The target is BgtE-5889, from Blumeria graminis.

Target sequence: MRSANLASLSLFFGFLILESAADYVCSGGTRIPDNDVEARANQIYSRGVSLNASRTPGQDRVEDIEFDGDADSGDLAFTGDFYPQITSSGTYKITVDYPSKKILLLETTVFVGGNIVVNCKKH

Starting minibinder sequence: QFYFFNLKGLNRERFERFLDVYRYFKDNLEEGDDNANIRIEPDGDKRGRRPLSREDAEEFFQSVLRYFKENHPEYFEEAQ

All structures and binding outcomes here are computational predictions, and none has been measured.

## Design 1

Problem: Binder F5 rests on target V112, G113, G114 and I116, while binder K46 forms a salt bridge with target E66, near the like-charged K93. What does F5I+K46M do?

Solution: Predicted binding is much weaker, so the starting design remains the reference, the best so far. I5 loses I116, and M46 has no steady contact. An oily side chain at 46 probably suits this charged patch poorly, though either mutation could be responsible.

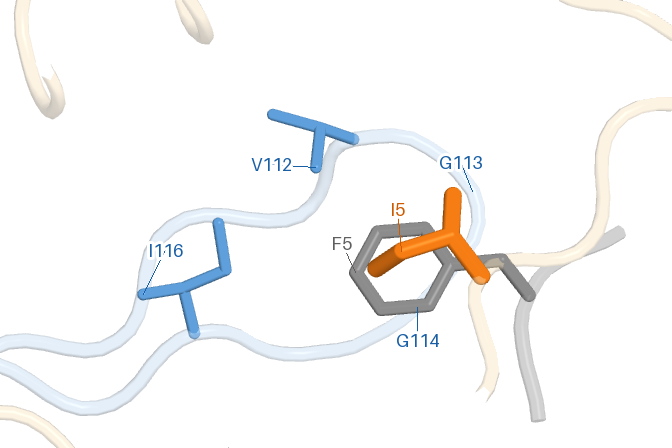
F5I beside target V112, G113, G114 and I116, with the old side chain gray, the new one orange and target residues blue. Only one of the repeated predictions is pictured each time, with dashes for its possible hydrogen bonds; the description keeps to bonds found in a majority of the models.

## Design 2

Problem: Binder loop residue K46 pairs with target E66, while its neighbour R47 has no steady partner. Does the swap K46R+R47K matter?

Solution: Predicted affinity rises, and this becomes the reference. R46 bridges to both target E66 and E107, while K47 stays unengaged. Arginine's broad charged head probably helps span the two acids, although the mutations are not tested separately.

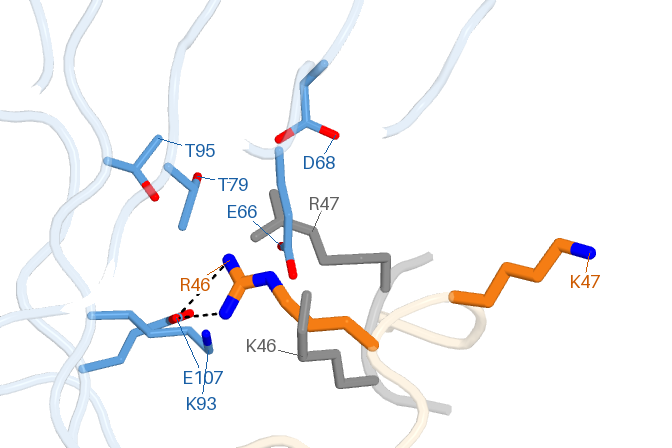
K46R+R47K with target residues including E66, K93 and E107.

## Design 3

Problem: Binder R46 holds target E66 and E107, and F60, in the binder's third helix, lies against target I116. What follows from R46I+F60M?

Solution: The modelled interaction gets much weaker. The binder cannot be placed reliably, so there are no new contacts to read. Isoleucine's inability to pair with acids may contribute.

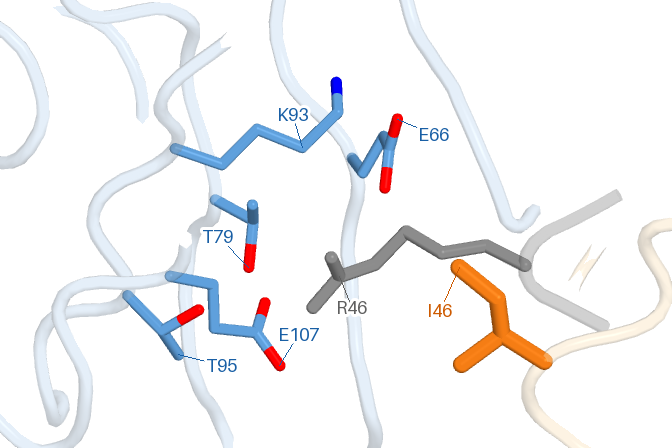
R46I with target E66, T79, K93, T95 and E107.

## Design 4

Problem: Binder strand residue R39 pairs with target E107 and touches V117, while binder R46 reaches E66 and E107. How does R39A+R46H fare?

Solution: Predicted binding is about the same, and the reference stays. A39 keeps only its backbone hydrogen bond to V117, and H46 grazes E66. New contacts from binder F5 and E41 to target N115 may compensate, but the contacts do not really explain why losing these salt bridges is tolerated.

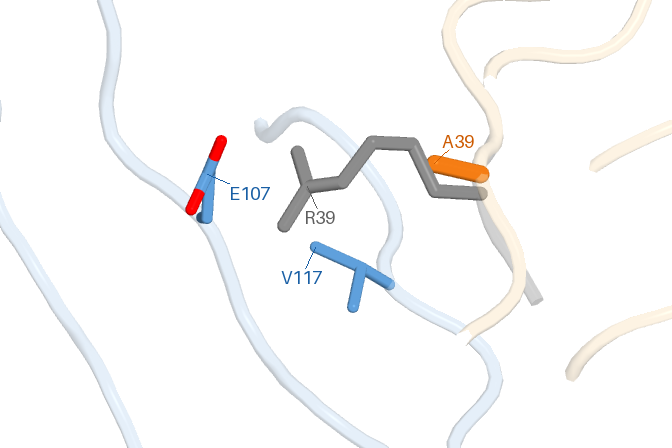
R39A beside target E107 and V117.

## Design 5

Problem: Binder N28, in the second helix, brushes target K121, and binder loop residue P42 brushes target G114. What comes of N28D+P42G?

Solution: Predicted affinity falls. D28 gains a salt bridge to K121, but G42 has no steady contact and binder L10 leaves target V112. Replacing rigid proline with glycine may loosen the loop enough to outweigh the new pair.

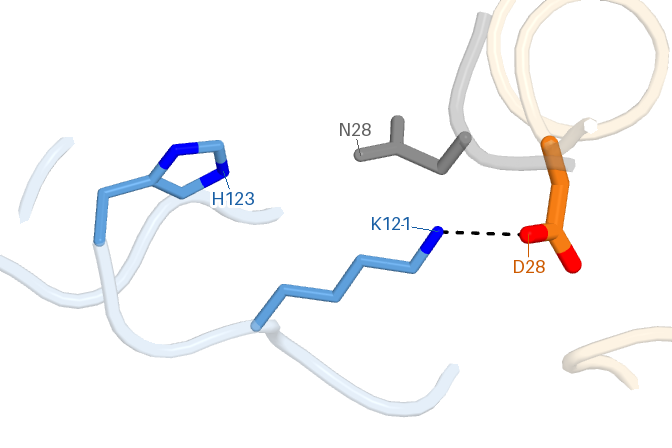
N28D near target K121 and H123.

## Design 6

Problem: Binder F5 covers the target's V112 loop and I116, while binder N28 just reaches target K121. What is the effect of F5Y+N28M?

Solution: The modelled interaction is essentially unchanged, and neither mutation is kept. Y5 only skims target G113, while M28 settles against K121. The salt bridge to K121 passes from binder E30 to E31, and gains and losses may roughly cancel.

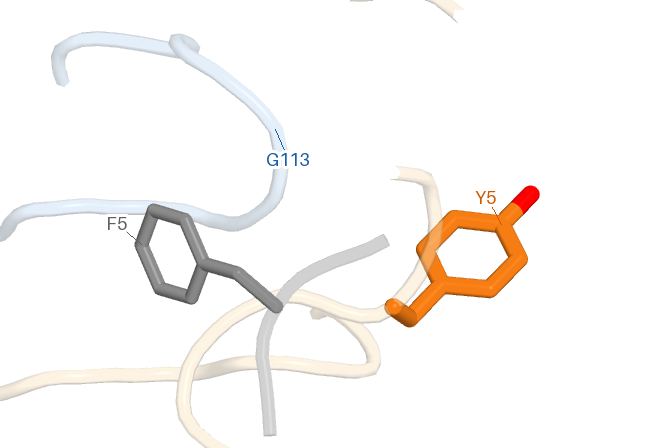
F5Y near target G113, with the old binder overlaid on the new pose.

## Design 7

Problem: Binder Y24, in the second helix, lies on target V25, C26, S27 and V118 and hydrogen-bonds to the backbone of V25, N119 and K121. Binder F5 covers the V112 loop. What happens with F5L+Y24F?

Solution: Predicted binding is stronger, and both mutations join the reference. F24 keeps the packing without the hydrogen bonds, and L5 has no steady contact. Binder V21 gains target V118, and binder R14 bonds to the backbone of target F111. The ring appears to matter more than the hydroxyl, whose bonds may not repay the cost of leaving water.

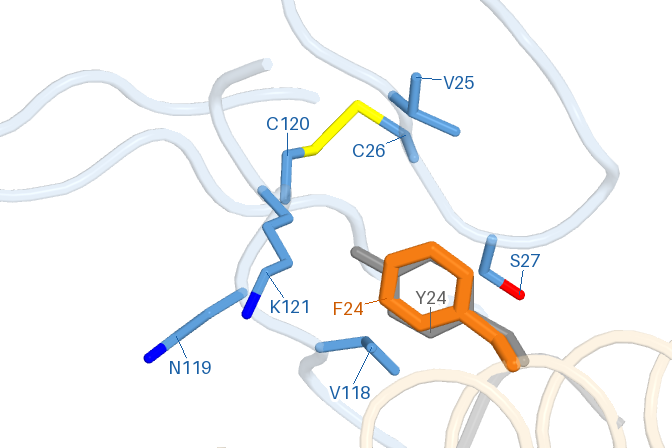
Y24F among target residues including V25, C26, S27 and V118.

## Design 8

Problem: Binder R14 bonds to the backbone of target F111, and binder R39 pairs with target E107 beside V117. Where does R14D+R39L lead?

Solution: The modelled interaction gets weaker. D14 makes only glancing contact, and L39 keeps V117 but loses the salt bridge. Either loss could contribute, though design 4 shows that removing R39 need not always be costly.

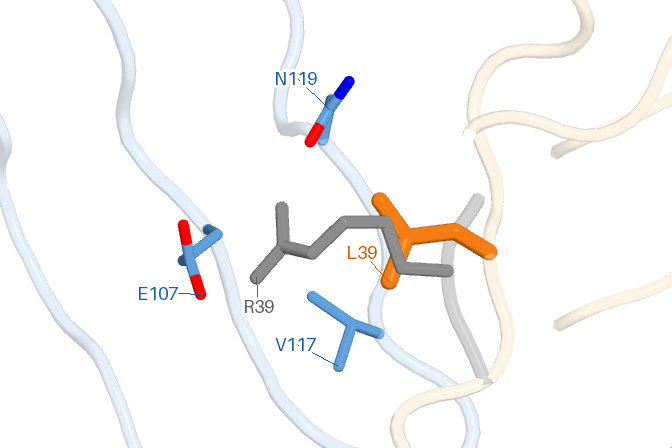
R39L beside target E107, V117 and N119.

## Design 9

Problem: Binder L7, in the first helix, grazes target V112, while binder F24 sits on target V25, C26, S27 and V118. What does L7F+F24S bring?

Solution: Predicted affinity falls sharply. F7 finds no steady partner, and S24 hardly reaches V118. Serine is probably too small and polar to cover the surface under the ring.

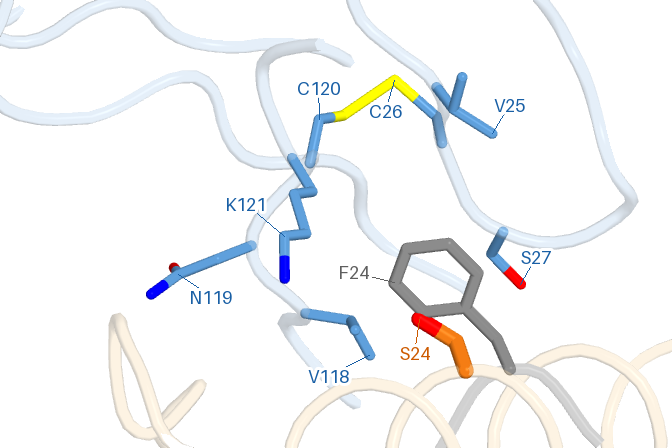
F24S with target residues including V25, C26, S27 and V118.

## Design 10

Problem: On the binder's strand, I40 presses on target I116, while E41 touches target V117 and shares a backbone hydrogen bond with N115. How does I40T+E41Y compare?

Solution: Predicted binding is far weaker. Both new residues make only marginal contact, and the bond to N115 disappears. Pairing between the binder and target strands probably loosens, though neither mutation can be singled out.

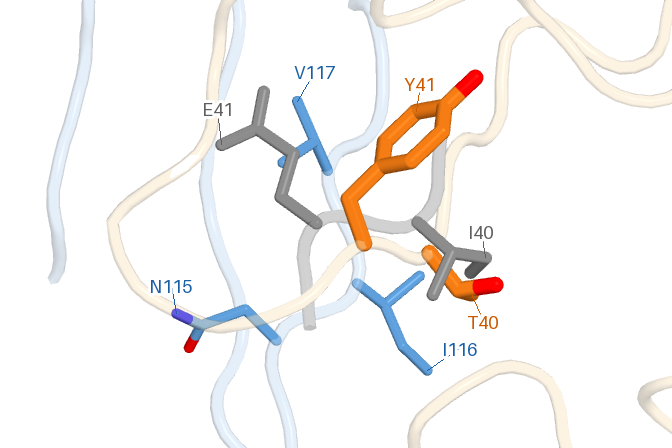
I40T+E41Y opposite target N115, I116 and V117.

## Design 11

Problem: Binder F18, in the second helix, leans on target V112, and binder R46 bridges target E66 and E107. What results from F18M+R46Q?

Solution: There is a large fall in predicted affinity. M18 keeps V112 and adds target I116, but Q46 has no lasting contact, and binder L10 leaves V112. The lost salt bridges may contribute, although their absence is tolerated in design 4 and M18 could share the blame.

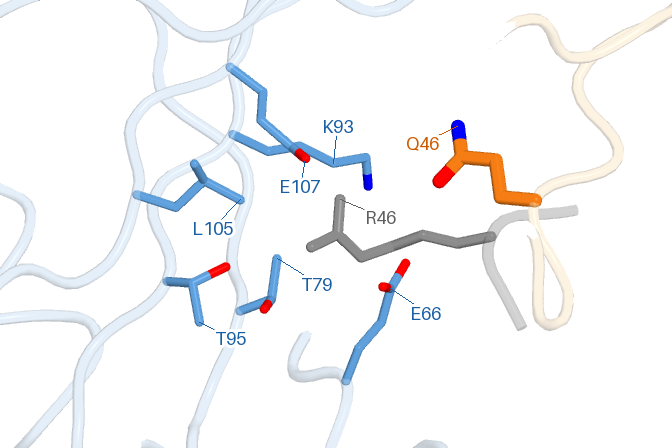
R46Q facing target residues including E66, K93 and E107.

## Design 12

Problem: Binder F24 occupies the target patch around V25 and V118, and binder K47 now has a salt bridge to target D60. What does F24Y+K47F do?

Solution: Predicted binding is weaker. Y24 regains its hydrogen bonds, and F47 spreads over target D60, E66, F67 and D68. More contact need not help: a nonpolar ring on an acidic surface is probably a poor trade for a salt bridge, and the hydroxyl may also carry a cost.

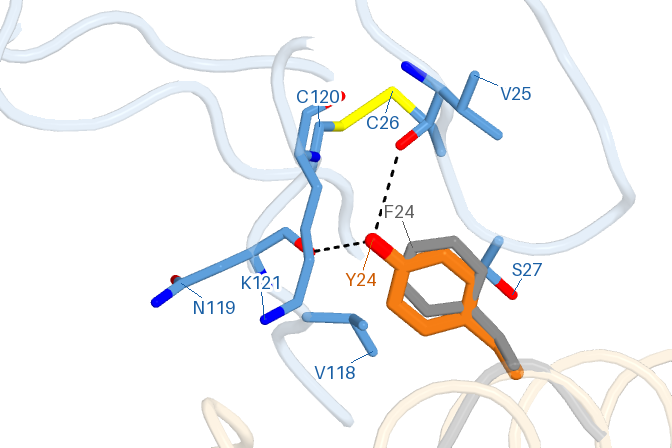
F24Y beside target residues including V25, N119 and K121.

## Design 13

Problem: Binder N28 rests against target K121, and binder K47 pairs with target D60. How does N28L+K47L turn out?

Solution: The modelled interaction weakens. L28 still touches K121, whereas L47 loses D60. As in design 12, removing the positive charge at 47 is a plausible cause, though not an isolated one.

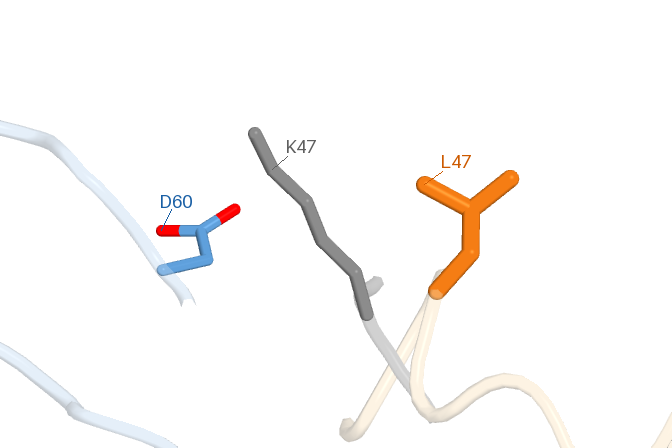
K47L near target D60.

## Design 14

Problem: Binder F24 covers target V25 to S27 and V118, while binder E41 meets target N115 and V117. What follows from F24V+E41F?

Solution: Predicted affinity falls steeply. V24 has no steady contact, and F41 keeps V117 without the backbone bond to N115. Valine's short reach suggests that being hydrophobic is not enough at 24, though disturbed strand pairing may also count.

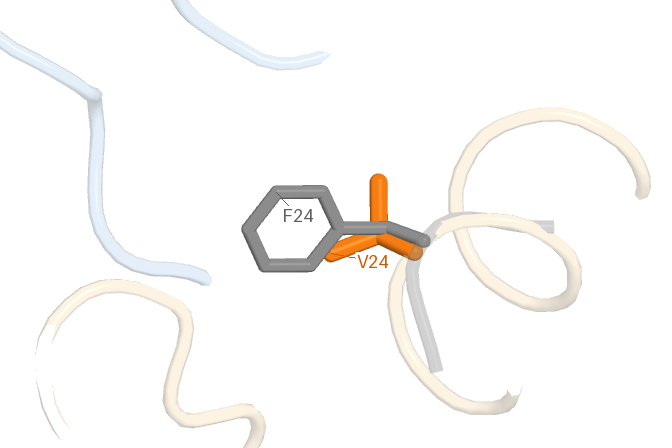
F24V with the old binder overlaid on the new pose and no target residue near enough to draw.

## Design 15

Problem: Binder N37, just before the strand, hydrogen-bonds to target N119 through both backbone and side chain, and binder I40 touches target I116. What comes of N37F+I40V?

Solution: The modelled interaction gets far weaker. F37 keeps the backbone bond and packing but loses the side-chain bond, while V40 loses I116. This stretch may need both a polar partner for N119 and isoleucine's extra reach.

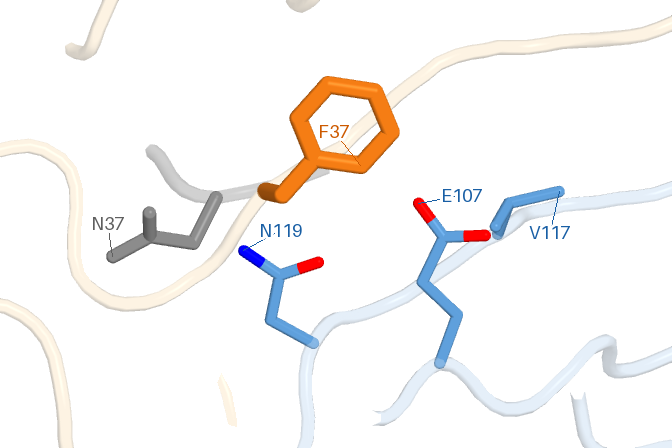
N37F beside target E107, V117 and N119.

## Design 16

Problem: Binder R14 bonds to the backbone of target F111, and binder F24 lies on the target's V25 patch. How does R14E+F24Y fare?

Solution: Predicted binding is much weaker. Y24 recovers its hydrogen bonds, but E14 merely brushes target V112. Binder F18 and V21 also lose target V112 and V118, respectively. The charge reversal, the hydroxyl or both may unseat the second helix.

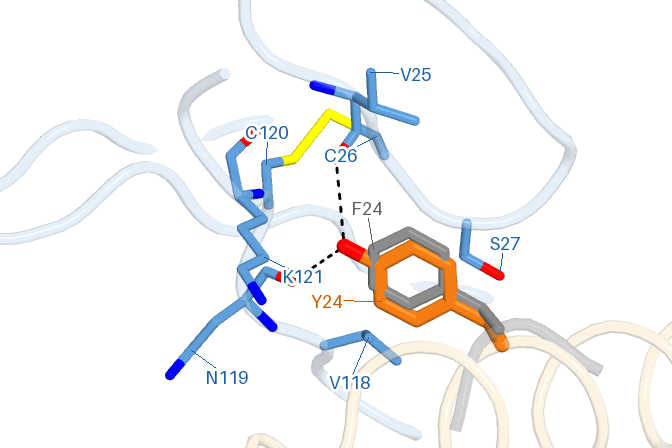
F24Y with target residues including V25, V118, N119 and K121.

## Design 17

Problem: Binder N37 holds target N119, and binder R46 pairs with target E66 and E107. What is the effect of N37S+R46L?

Solution: Predicted affinity falls a long way. S37 still hydrogen-bonds to N119 but loses the backbone pairing, and L46 has no steady contact. A frayed strand end and a nonpolar residue by the acids could both contribute.

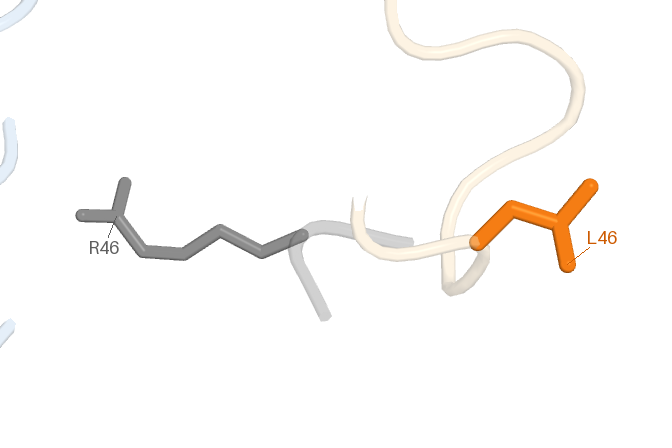
R46L with the old binder overlaid on the new pose and no target residue close enough to show.

## What the predictions favor

The best overall is design 7, which carries F5L+Y24F+K46R+R47K and has much stronger predicted binding than the start.

Final sequence: QFYFLNLKGLNRERFERFLDVYRFFKDNLEEGDDNANIRIEPDGDRKGRRPLSREDAEEFFQSVLRYFKENHPEYFEEAQ

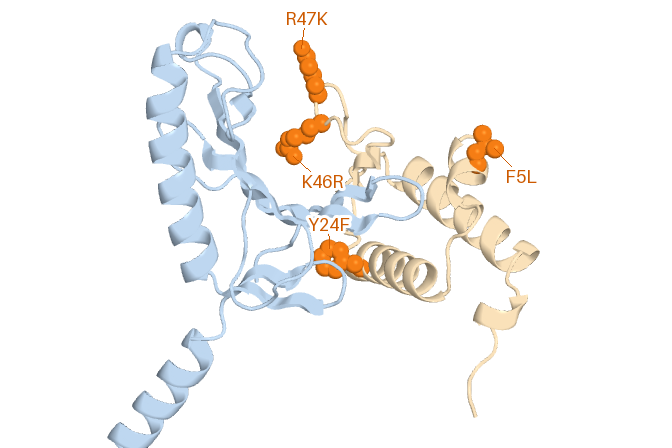
The final complex, with the target pale blue, the binder pale orange and the mutated side chains as orange spheres.

Because every design changes two residues, preferences at single positions are inferences. The predictions favor an aromatic ring at binder position 24, preferably phenylalanine, over target V25, C26, S27 and V118. Nonpolar binder L10, F18, V21 and F60 extend this packing across target V110, V112 and I116, while a ring at binder position 5 appears dispensable.

They also favor intact backbone pairing from binder positions 37 to 41 with target N119, V117 and N115, with asparagine at 37, isoleucine at 40 and glutamate at 41. Positive side chains complete the interface: binder R46 for target E66 and E107, binder K47 for target D60, and binder R14 for the target's F111 backbone. Binder R39 also pairs with E107, although R39A+R46H is tolerated.

The changes to avoid are those seen in designs with weaker predicted binding: small residues at 24 or 40, aromatics at 37 or 41, acids at 14, glutamine at 46, and nonpolar residues at 46 or 47.